# Reshaping a nanobody against a DUF4240 protein

An arginine on one of the target's helices, with acidic residues nearby, marks the site our nanobody faces. The target is a DUF4240 domain-containing protein from Bacillales, possibly just one domain of it. All structures and outcomes here are computed, so treat them as plausible predictions that no experiment has checked.

Target sequence: METEVLYYKKFERKVLAIDYIEWASTMLQNGISTHYLNMLASLTEPLNIFEVEEYFNRAWYELNITGPSYDESAKHYVRYLLSQIVDDPRIAIENANEVYTIVRDHFFNEEHDRWYAISEMIDDFLYGDNRDNINRSSLNQVIVQVSKQHLKTK

Starting nanobody: QVQLAETGGGLVQPGGARTLSCAASESLDNVLIIGWYRQAPGKPRELVAEIFMNRVLAYGDSLKGRFTISRDNAANTVNLQMNNLAPEDTALYYCNALYWIDDIGEEYWGQGTQVTVSS

Structure prediction before any mutation:
Amino acid sequence: METEVLYYKKFERKVLAIDYIEWASTMLQNGISTHYLNMLASLTEPLNIFEVEEYFNRAWYELNITGPSYDESAKHYVRYLLSQIVDDPRIAIENANEVYTIVRDHFFNEEHDRWYAISEMIDDFLYGDNRDNINRSSLNQVIVQVSKQHLKTK
Amino acid sequence: QVQLAETGGGLVQPGGARTLSCAASESLDNVLIIGWYRQAPGKPRELVAEIFMNRVLAYGDSLKGRFTISRDNAANTVNLQMNNLAPEDTALYYCNALYWIDDIGEEYWGQGTQVTVSS
């Protein structure tokens, strides 16, 4: 779990104890090692969120890095969800719904308009009259294409 | 193989108007997404406008209100009406389409048409 993804979950108050451990493991895999990163990555169930967050705070202090902003975290988390869609189109609708909830609050560009339109197509397909006369496979492919185009920006 | 052919480019005075046309060699009934991108010298390619079937998905941020995309199924074309053109709109304009035929999605690009807005 990348730092920006972890921080998005923290900003949303949805972070779990295991998320910190997965973050620490990713940092170690990327060649970044500290005393508290190693301790955090070694914690096992049952997890205590207060202990885990204490180890996270100490590891963070050792790293001496600037944390991402809420907007930066949201943008990285969107890209994370989009990469999953491209890798496995079967989750396109589920992930696209989550993408739109983030884009609605953090984006004010053509990506907002694009994902709003996608969200409306999904709702019409699942719960409406299917006015576009689309099936799940072709809807998934639309979502994959839009995801690929978004990932090419920035 | 689908071929996309752009027409309508050229020199335009500031404040002028242009209509670009993208002619598709295969029926637009098999298109999921079709639209226009542009690339100015030294800049990344950017979205201009795109349609899902007859529903506009998006316009580029700086282009809202000046550009209109429409689809002509009888002519098998997608048109971009550009109004109040400025030097910043000078770019190579590309047609792009995602076709869905027999459960296979394939993306196609045109060769592009140059629009140049004199200063």

Numbering is sequential along each chain rather than by an antibody scheme. Of the residues discussed, those up to 107 are the nanobody's and those from 109 onward are the target's.

That arginine, R114, begins in a salt bridge with the nanobody's E50. CDR2 also reaches the target's M121, while CDR1 and CDR3 meet the helix carrying Q141, V142 and Q145. Each variant is compared with the reference, the best design so far.

## W100M

Problem: W100 in CDR3 rests against the target's S137, S138 and Q141. What happens with a slimmer methionine?

Solution: Predicted binding is stronger, and this variant becomes the reference. M100 touches only Q141, while M53 gains contact with I134. A flexible chain may suit this polar surface better than a bulky ring.

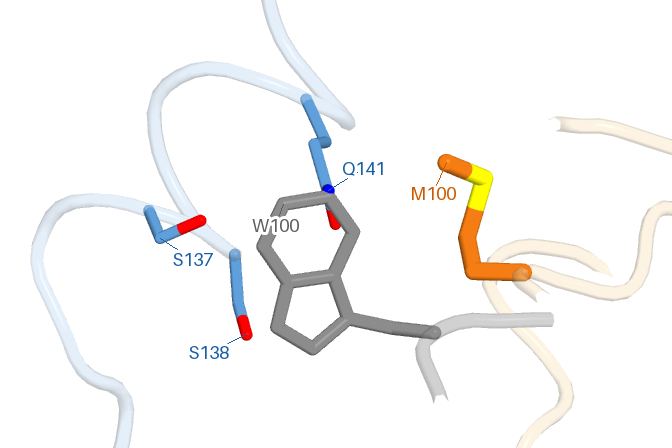
W100M beside target S137, S138 and Q141, with the old side chain gray, the new one orange and target residues blue. Only one of the repeated predictions is pictured each time, with dashes for its possible hydrogen bonds; the text follows the consensus of the predictions, so the two can differ.

## L98F and M100K

Problem: In CDR3, L98 lies against Q145 and M100 against Q141. How do a ring and a positive charge fare here?

Solution: Predicted affinity increases, and both mutations carry forward. F98 and K100 keep the same partners, so the contacts explain little, and neither mutation can take sole credit.

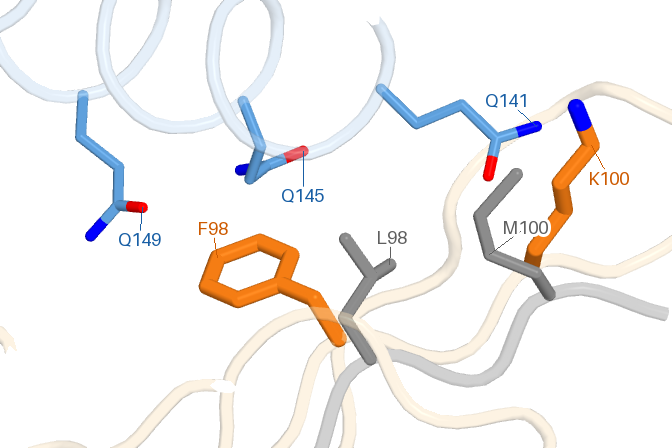
L98F and M100K with target Q141, Q145 and Q149.

## E50Y and F98P

Problem: E50 in CDR2 pairs with R114, and F98 touches Q145. What do tyrosine and proline do in their places?

Solution: Predicted binding is much weaker. Y50 lies against Q149 and P98 still meets Q145, but the salt bridge disappears, along with L57's backbone hydrogen bond to R114. The lost charge pair or proline's backbone constraint could be responsible.

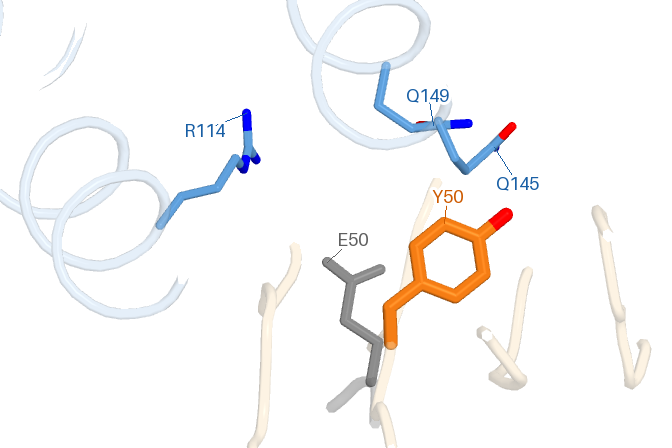
E50Y with target R114, Q145 and Q149.

## L32A and L57T

Problem: L32 in CDR1 now touches Q141, and L57 in CDR2 bonds to R114 backbone to backbone. What if both shrink?

Solution: The predicted effect is positive, giving a new reference. The pose shifts: A32 meets V142, and T57 only grazes D113. F52 leaves I134 and V142 and gains R114 and A117, while Y37 hydrogen-bonds to R114. Less bulk may let the nanobody settle differently, though we cannot separate the two mutations.

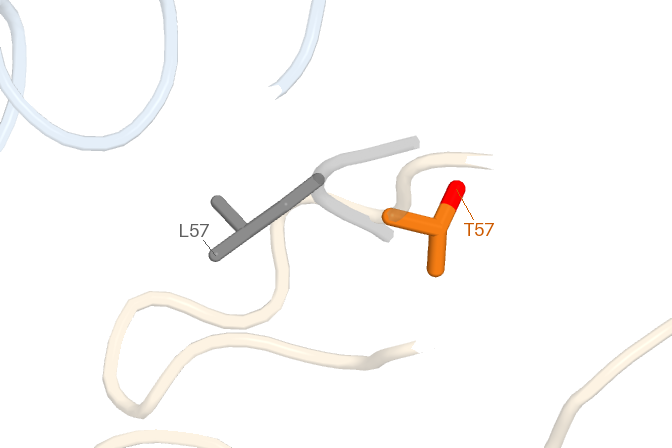
L57T, with the old binder laid onto the new pose and no target residue near enough to draw.

## E50Y and N96S

Problem: E50 still pairs with R114, while N96 in CDR3 just brushes Q149. What follows from tyrosine and serine?

Solution: By the model, this variant is far less likely to bind. Y50 rests against R114, S96 has no stable partner, and Y37 loses its bond to R114. Contact with the arginine probably cannot replace a complementary charge.

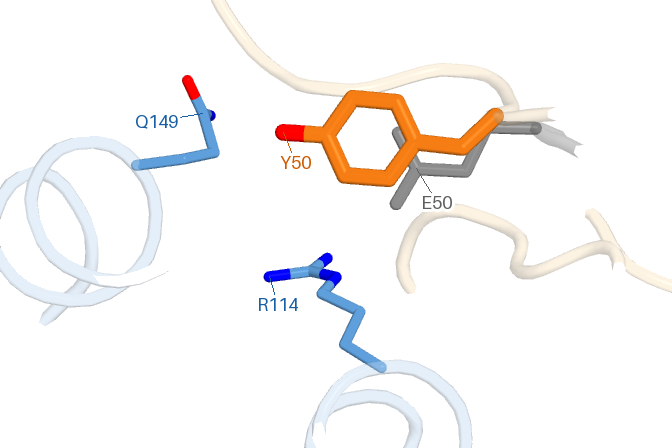
E50Y with target R114 and Q149.

## E50Q and Y59K

Problem: E50 forms its salt bridge, and Y59 in CDR2 skims E110 and D113. What about a neutral amide at 50 and lysine at 59?

Solution: Predicted affinity decreases sharply. Q50 hydrogen-bonds to Q149 instead of pairing with R114, K59 forms no salt bridge, and N54 loses A117 and M121. Either mutation could be costly.

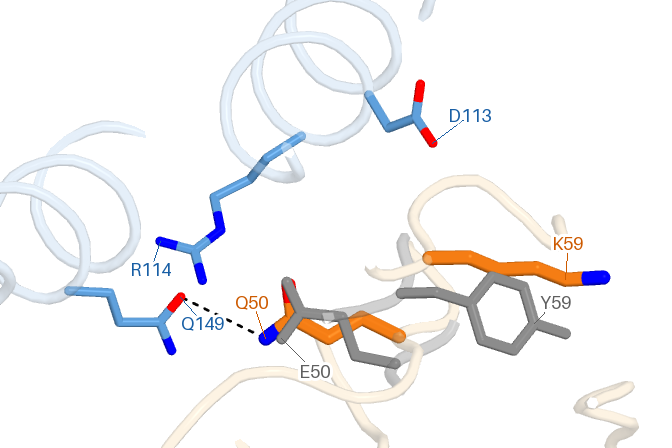
E50Q and Y59K with target D113, R114 and Q149.

## N54H

Problem: N54 in CDR2 hydrogen-bonds to the backbone of A117 and touches M121. How does histidine compare?

Solution: The predicted effect is strongly negative. H54 keeps M121 but loses the hydrogen bond. Its ring probably cannot place a polar group where the small amide does.

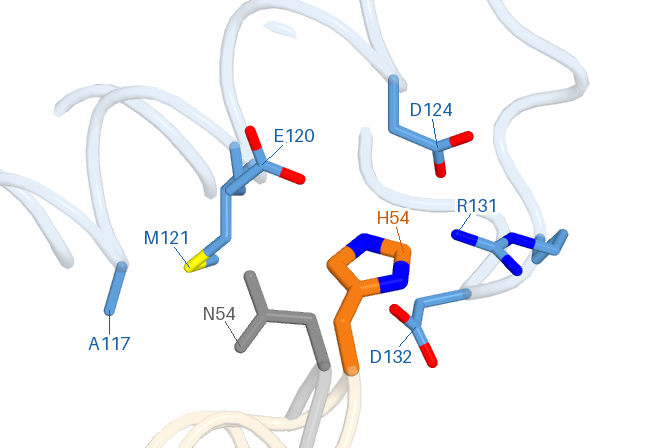
N54H with target A117, E120, M121 and nearby charged residues.

## V56R

Problem: V56 in CDR2 sits against Y116 and A117. What does a long, charged arginine change?

Solution: Predicted binding is about the same, so the reference stays. R56 keeps both partners and adds a salt bridge to E120. The cost of shedding water and ordering a long chain may cancel that gain.

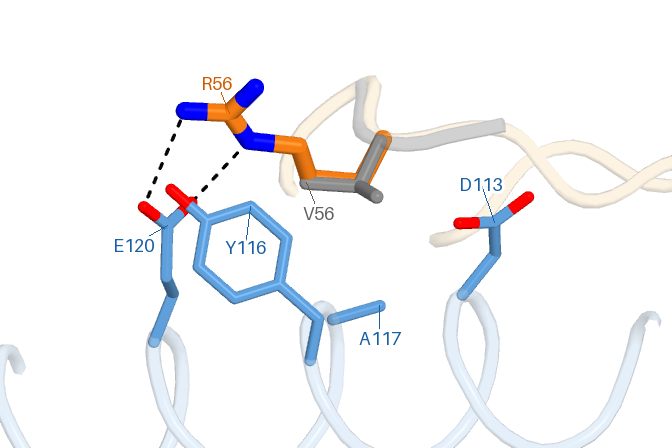
V56R with target D113, Y116, A117 and E120.

## E50Y and D103Y

Problem: E50 pairs with R114, while D103 in CDR3 hydrogen-bonds to N135 and touches S137. Suppose both acids become tyrosine: what then?

Solution: Predicted binding is far weaker. Y50 only grazes V146 and Q149, and Y103 finds no lasting contact. With two polar anchors apparently lost, D103's own share remains uncertain.

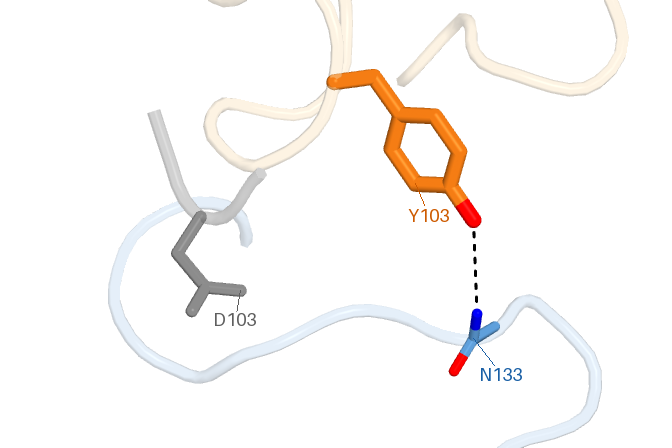
D103Y near target N133, with the old binder laid onto the new pose.

## F52I and N96I

Problem: F52 in CDR2 nestles among R114, A117, M121 and V146, and N96 brushes Q149. How does isoleucine serve at both?

Solution: Predicted affinity decreases steeply. The pose moves, I52 touches V142 and V146, and I96 has no steady partner. Isoleucine may be too small to span the two helices as the ring does.

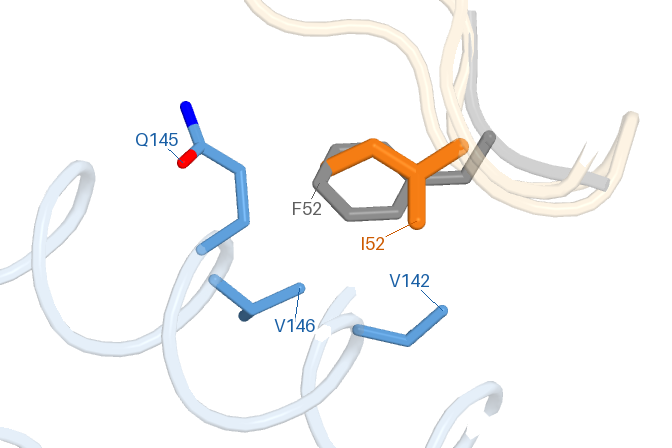
F52I with target V142, Q145 and V146, the old binder laid onto the new pose.

## V56R and F98L

Problem: V56 touches Y116 and A117, and F98 now covers Q141, V142 and Q145. What do arginine and leucine do together?

Solution: The predicted effect is negative. R56 again pairs with E120, but L98 misses Q141, and F52 loses V146. Since V56R alone is neutral, F98L is the likely cause, perhaps because leucine covers less of the helix.

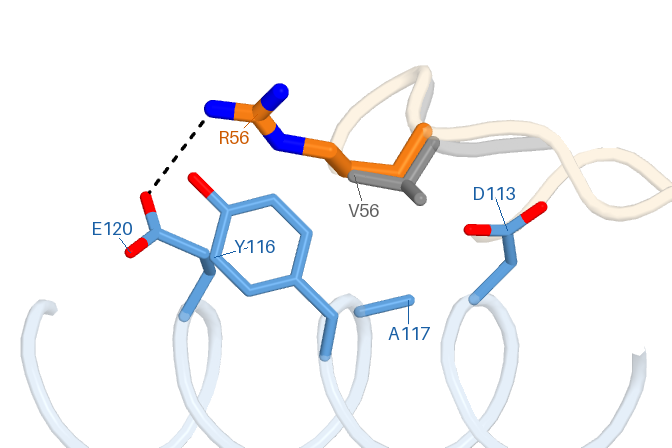
V56R with target D113, Y116, A117 and E120.

## Y59R

Problem: Y59 makes only glancing contact with the acidic E110 and D113. What happens with arginine?

Solution: The model makes this variant much less likely to bind. R59 remains marginal, and N54 loses A117 and M121, as in the variant with Y59K. The tyrosine may support CDR2's placement, something its own target contacts do not reveal.

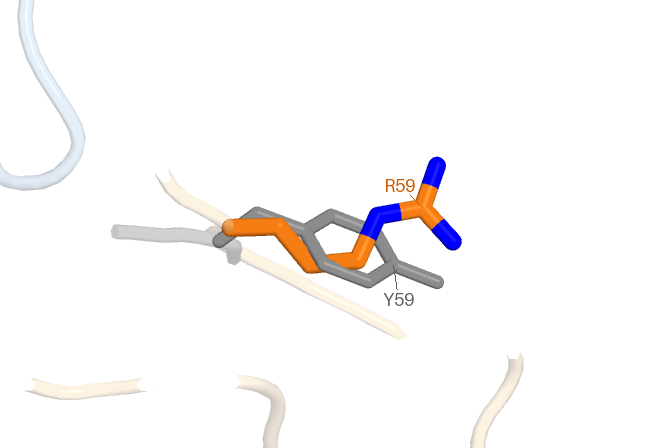
Y59R, with no target residue near enough to draw.

## F52T and F98T

Problem: F52 spans R114, A117, M121 and V146, and F98 covers Q141, V142 and Q145. How do two threonines fare?

Solution: Predicted binding is much weaker, and no reliable pose emerges. Removing both rings probably takes away too much packing surface.

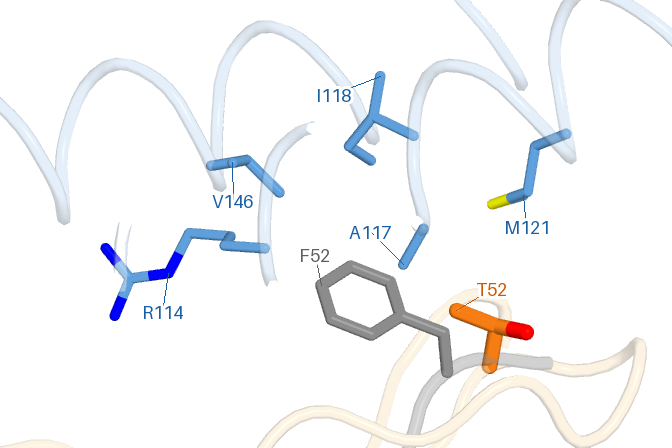
F52T with target R114, A117, I118, M121 and V146.

## F52N and N54H

Problem: F52 and N54 both meet A117 and M121. What comes of asparagine at 52 with histidine at 54?

Solution: Predicted affinity decreases greatly, and the nanobody cannot be placed with confidence. N54H is already costly alone, so we cannot tell what F52N adds.

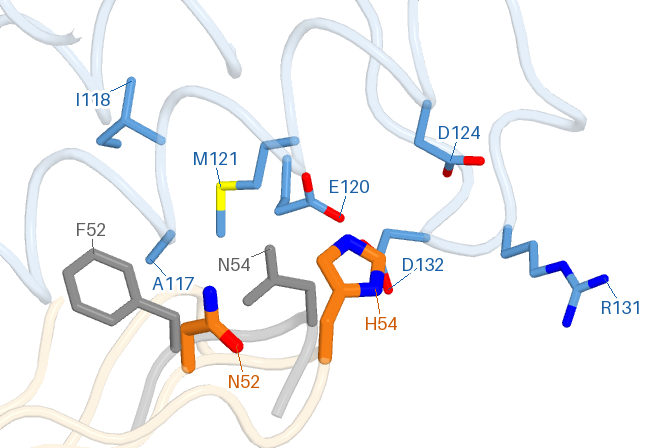
F52N and N54H near target A117, I118, E120 and M121, with the variant laid onto the reference's pose.

## M53R and F98Y

Problem: M53 in CDR2 lies against M121, D132 and I134, and F98 against Q141, V142 and Q145. What if both become more polar?

Solution: The predicted effect is heavily negative, with no trustworthy pose. Burying a charge or a hydroxyl against these partly nonpolar patches may be costly, but neither is tested alone.

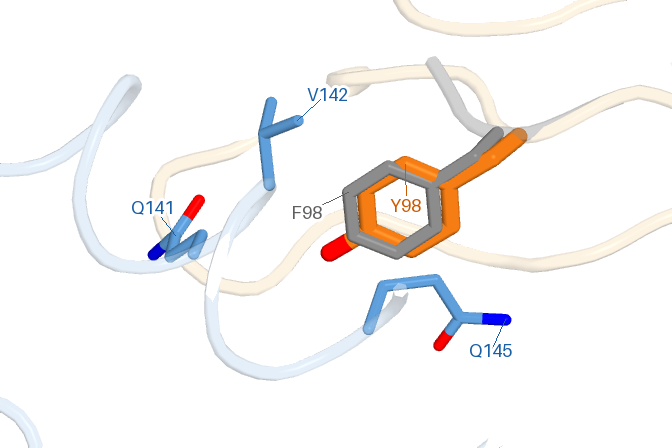
F98Y with target Q141, V142 and Q145.

## I33R and M53I

Problem: I33 in CDR1 touches V142, and M53 meets M121, D132 and I134. How do arginine and isoleucine compare?

Solution: Predicted binding is far weaker. R33 hydrogen-bonds to Q145 but sits near the like-charged R114, and I53 misses I134. Repulsion and lost packing may both contribute.

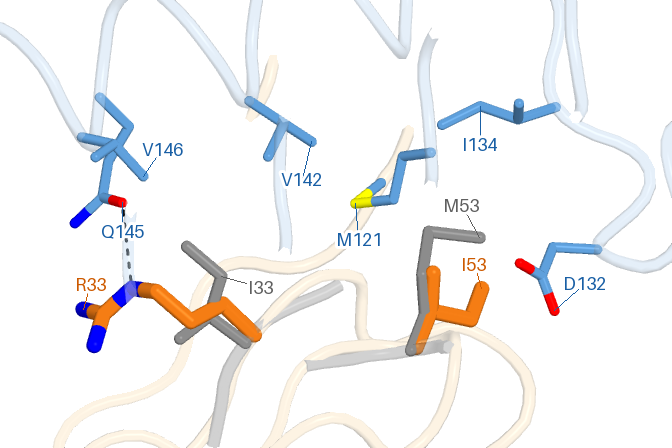
M53I and I33R with target M121, D132, I134, V142, Q145 and V146.

## A58Y

Problem: A58 in CDR2 sits against D113. What does a large ring do here?

Solution: By the model, the variant is far less likely to bind. Y58 hydrogen-bonds to E110's backbone and touches E110, D113 and R114, but A32, Y37 and L47 lose their contacts with V142, R114 and E110, respectively. The ring probably acts as a wedge.

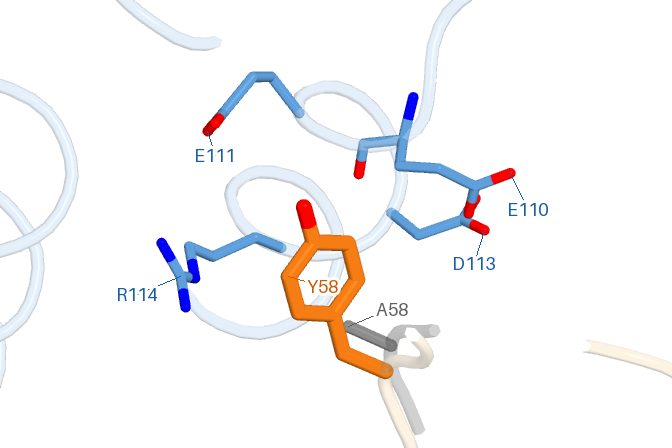
A58Y with target E110, E111, D113 and R114.

## What this target wants

The best design carries L32A, L57T, L98F and W100K, the last reached through methionine. Its predicted binding is much stronger than the starting nanobody's, and its modelled interface is confident.

Final nanobody: QVQLAETGGGLVQPGGARTLSCAASESLDNVAIIGWYRQAPGKPRELVAEIFMNRVTAYGDSLKGRFTISRDNAANTVNLQMNNLAPEDTALYYCNAFYKIDDIGEEYWGQGTQVTVSS

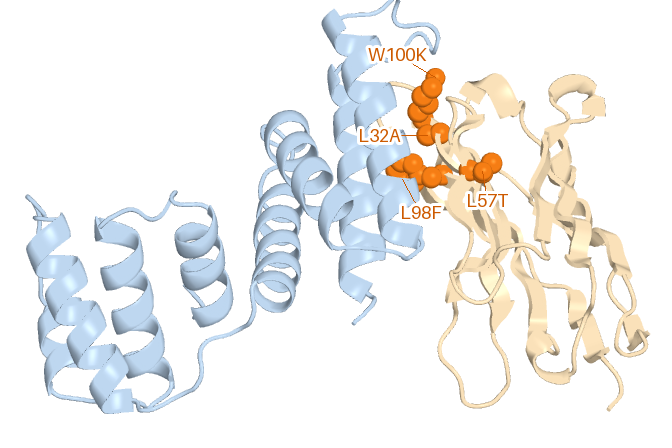
The final complex, with the target pale blue, the binder pale orange and side chains that differ from the start as orange spheres.

The predictions favor an acid at 50 facing R114, supported by Y37. Every variant lacking E50 fares badly, though each carries a second mutation. They also favor phenylalanine at 52 between the helices and at 98 over Q141, V142 and Q145, with N54's small amide reaching the A117 backbone.

Around this core, the favored design has nonpolar I33 and M53, small residues at 32, 57 and 58, and tyrosine at 59. Flexible K100 now touches I134, and D103 bonds to N135. Position 56 accepts valine or arginine.

The predictions argue against bulk at 58, histidine at 54 and arginine at 59. Less directly, they discourage shrinking either phenylalanine or putting positive charge near R114. A new contact is worth little if it unseats those already there.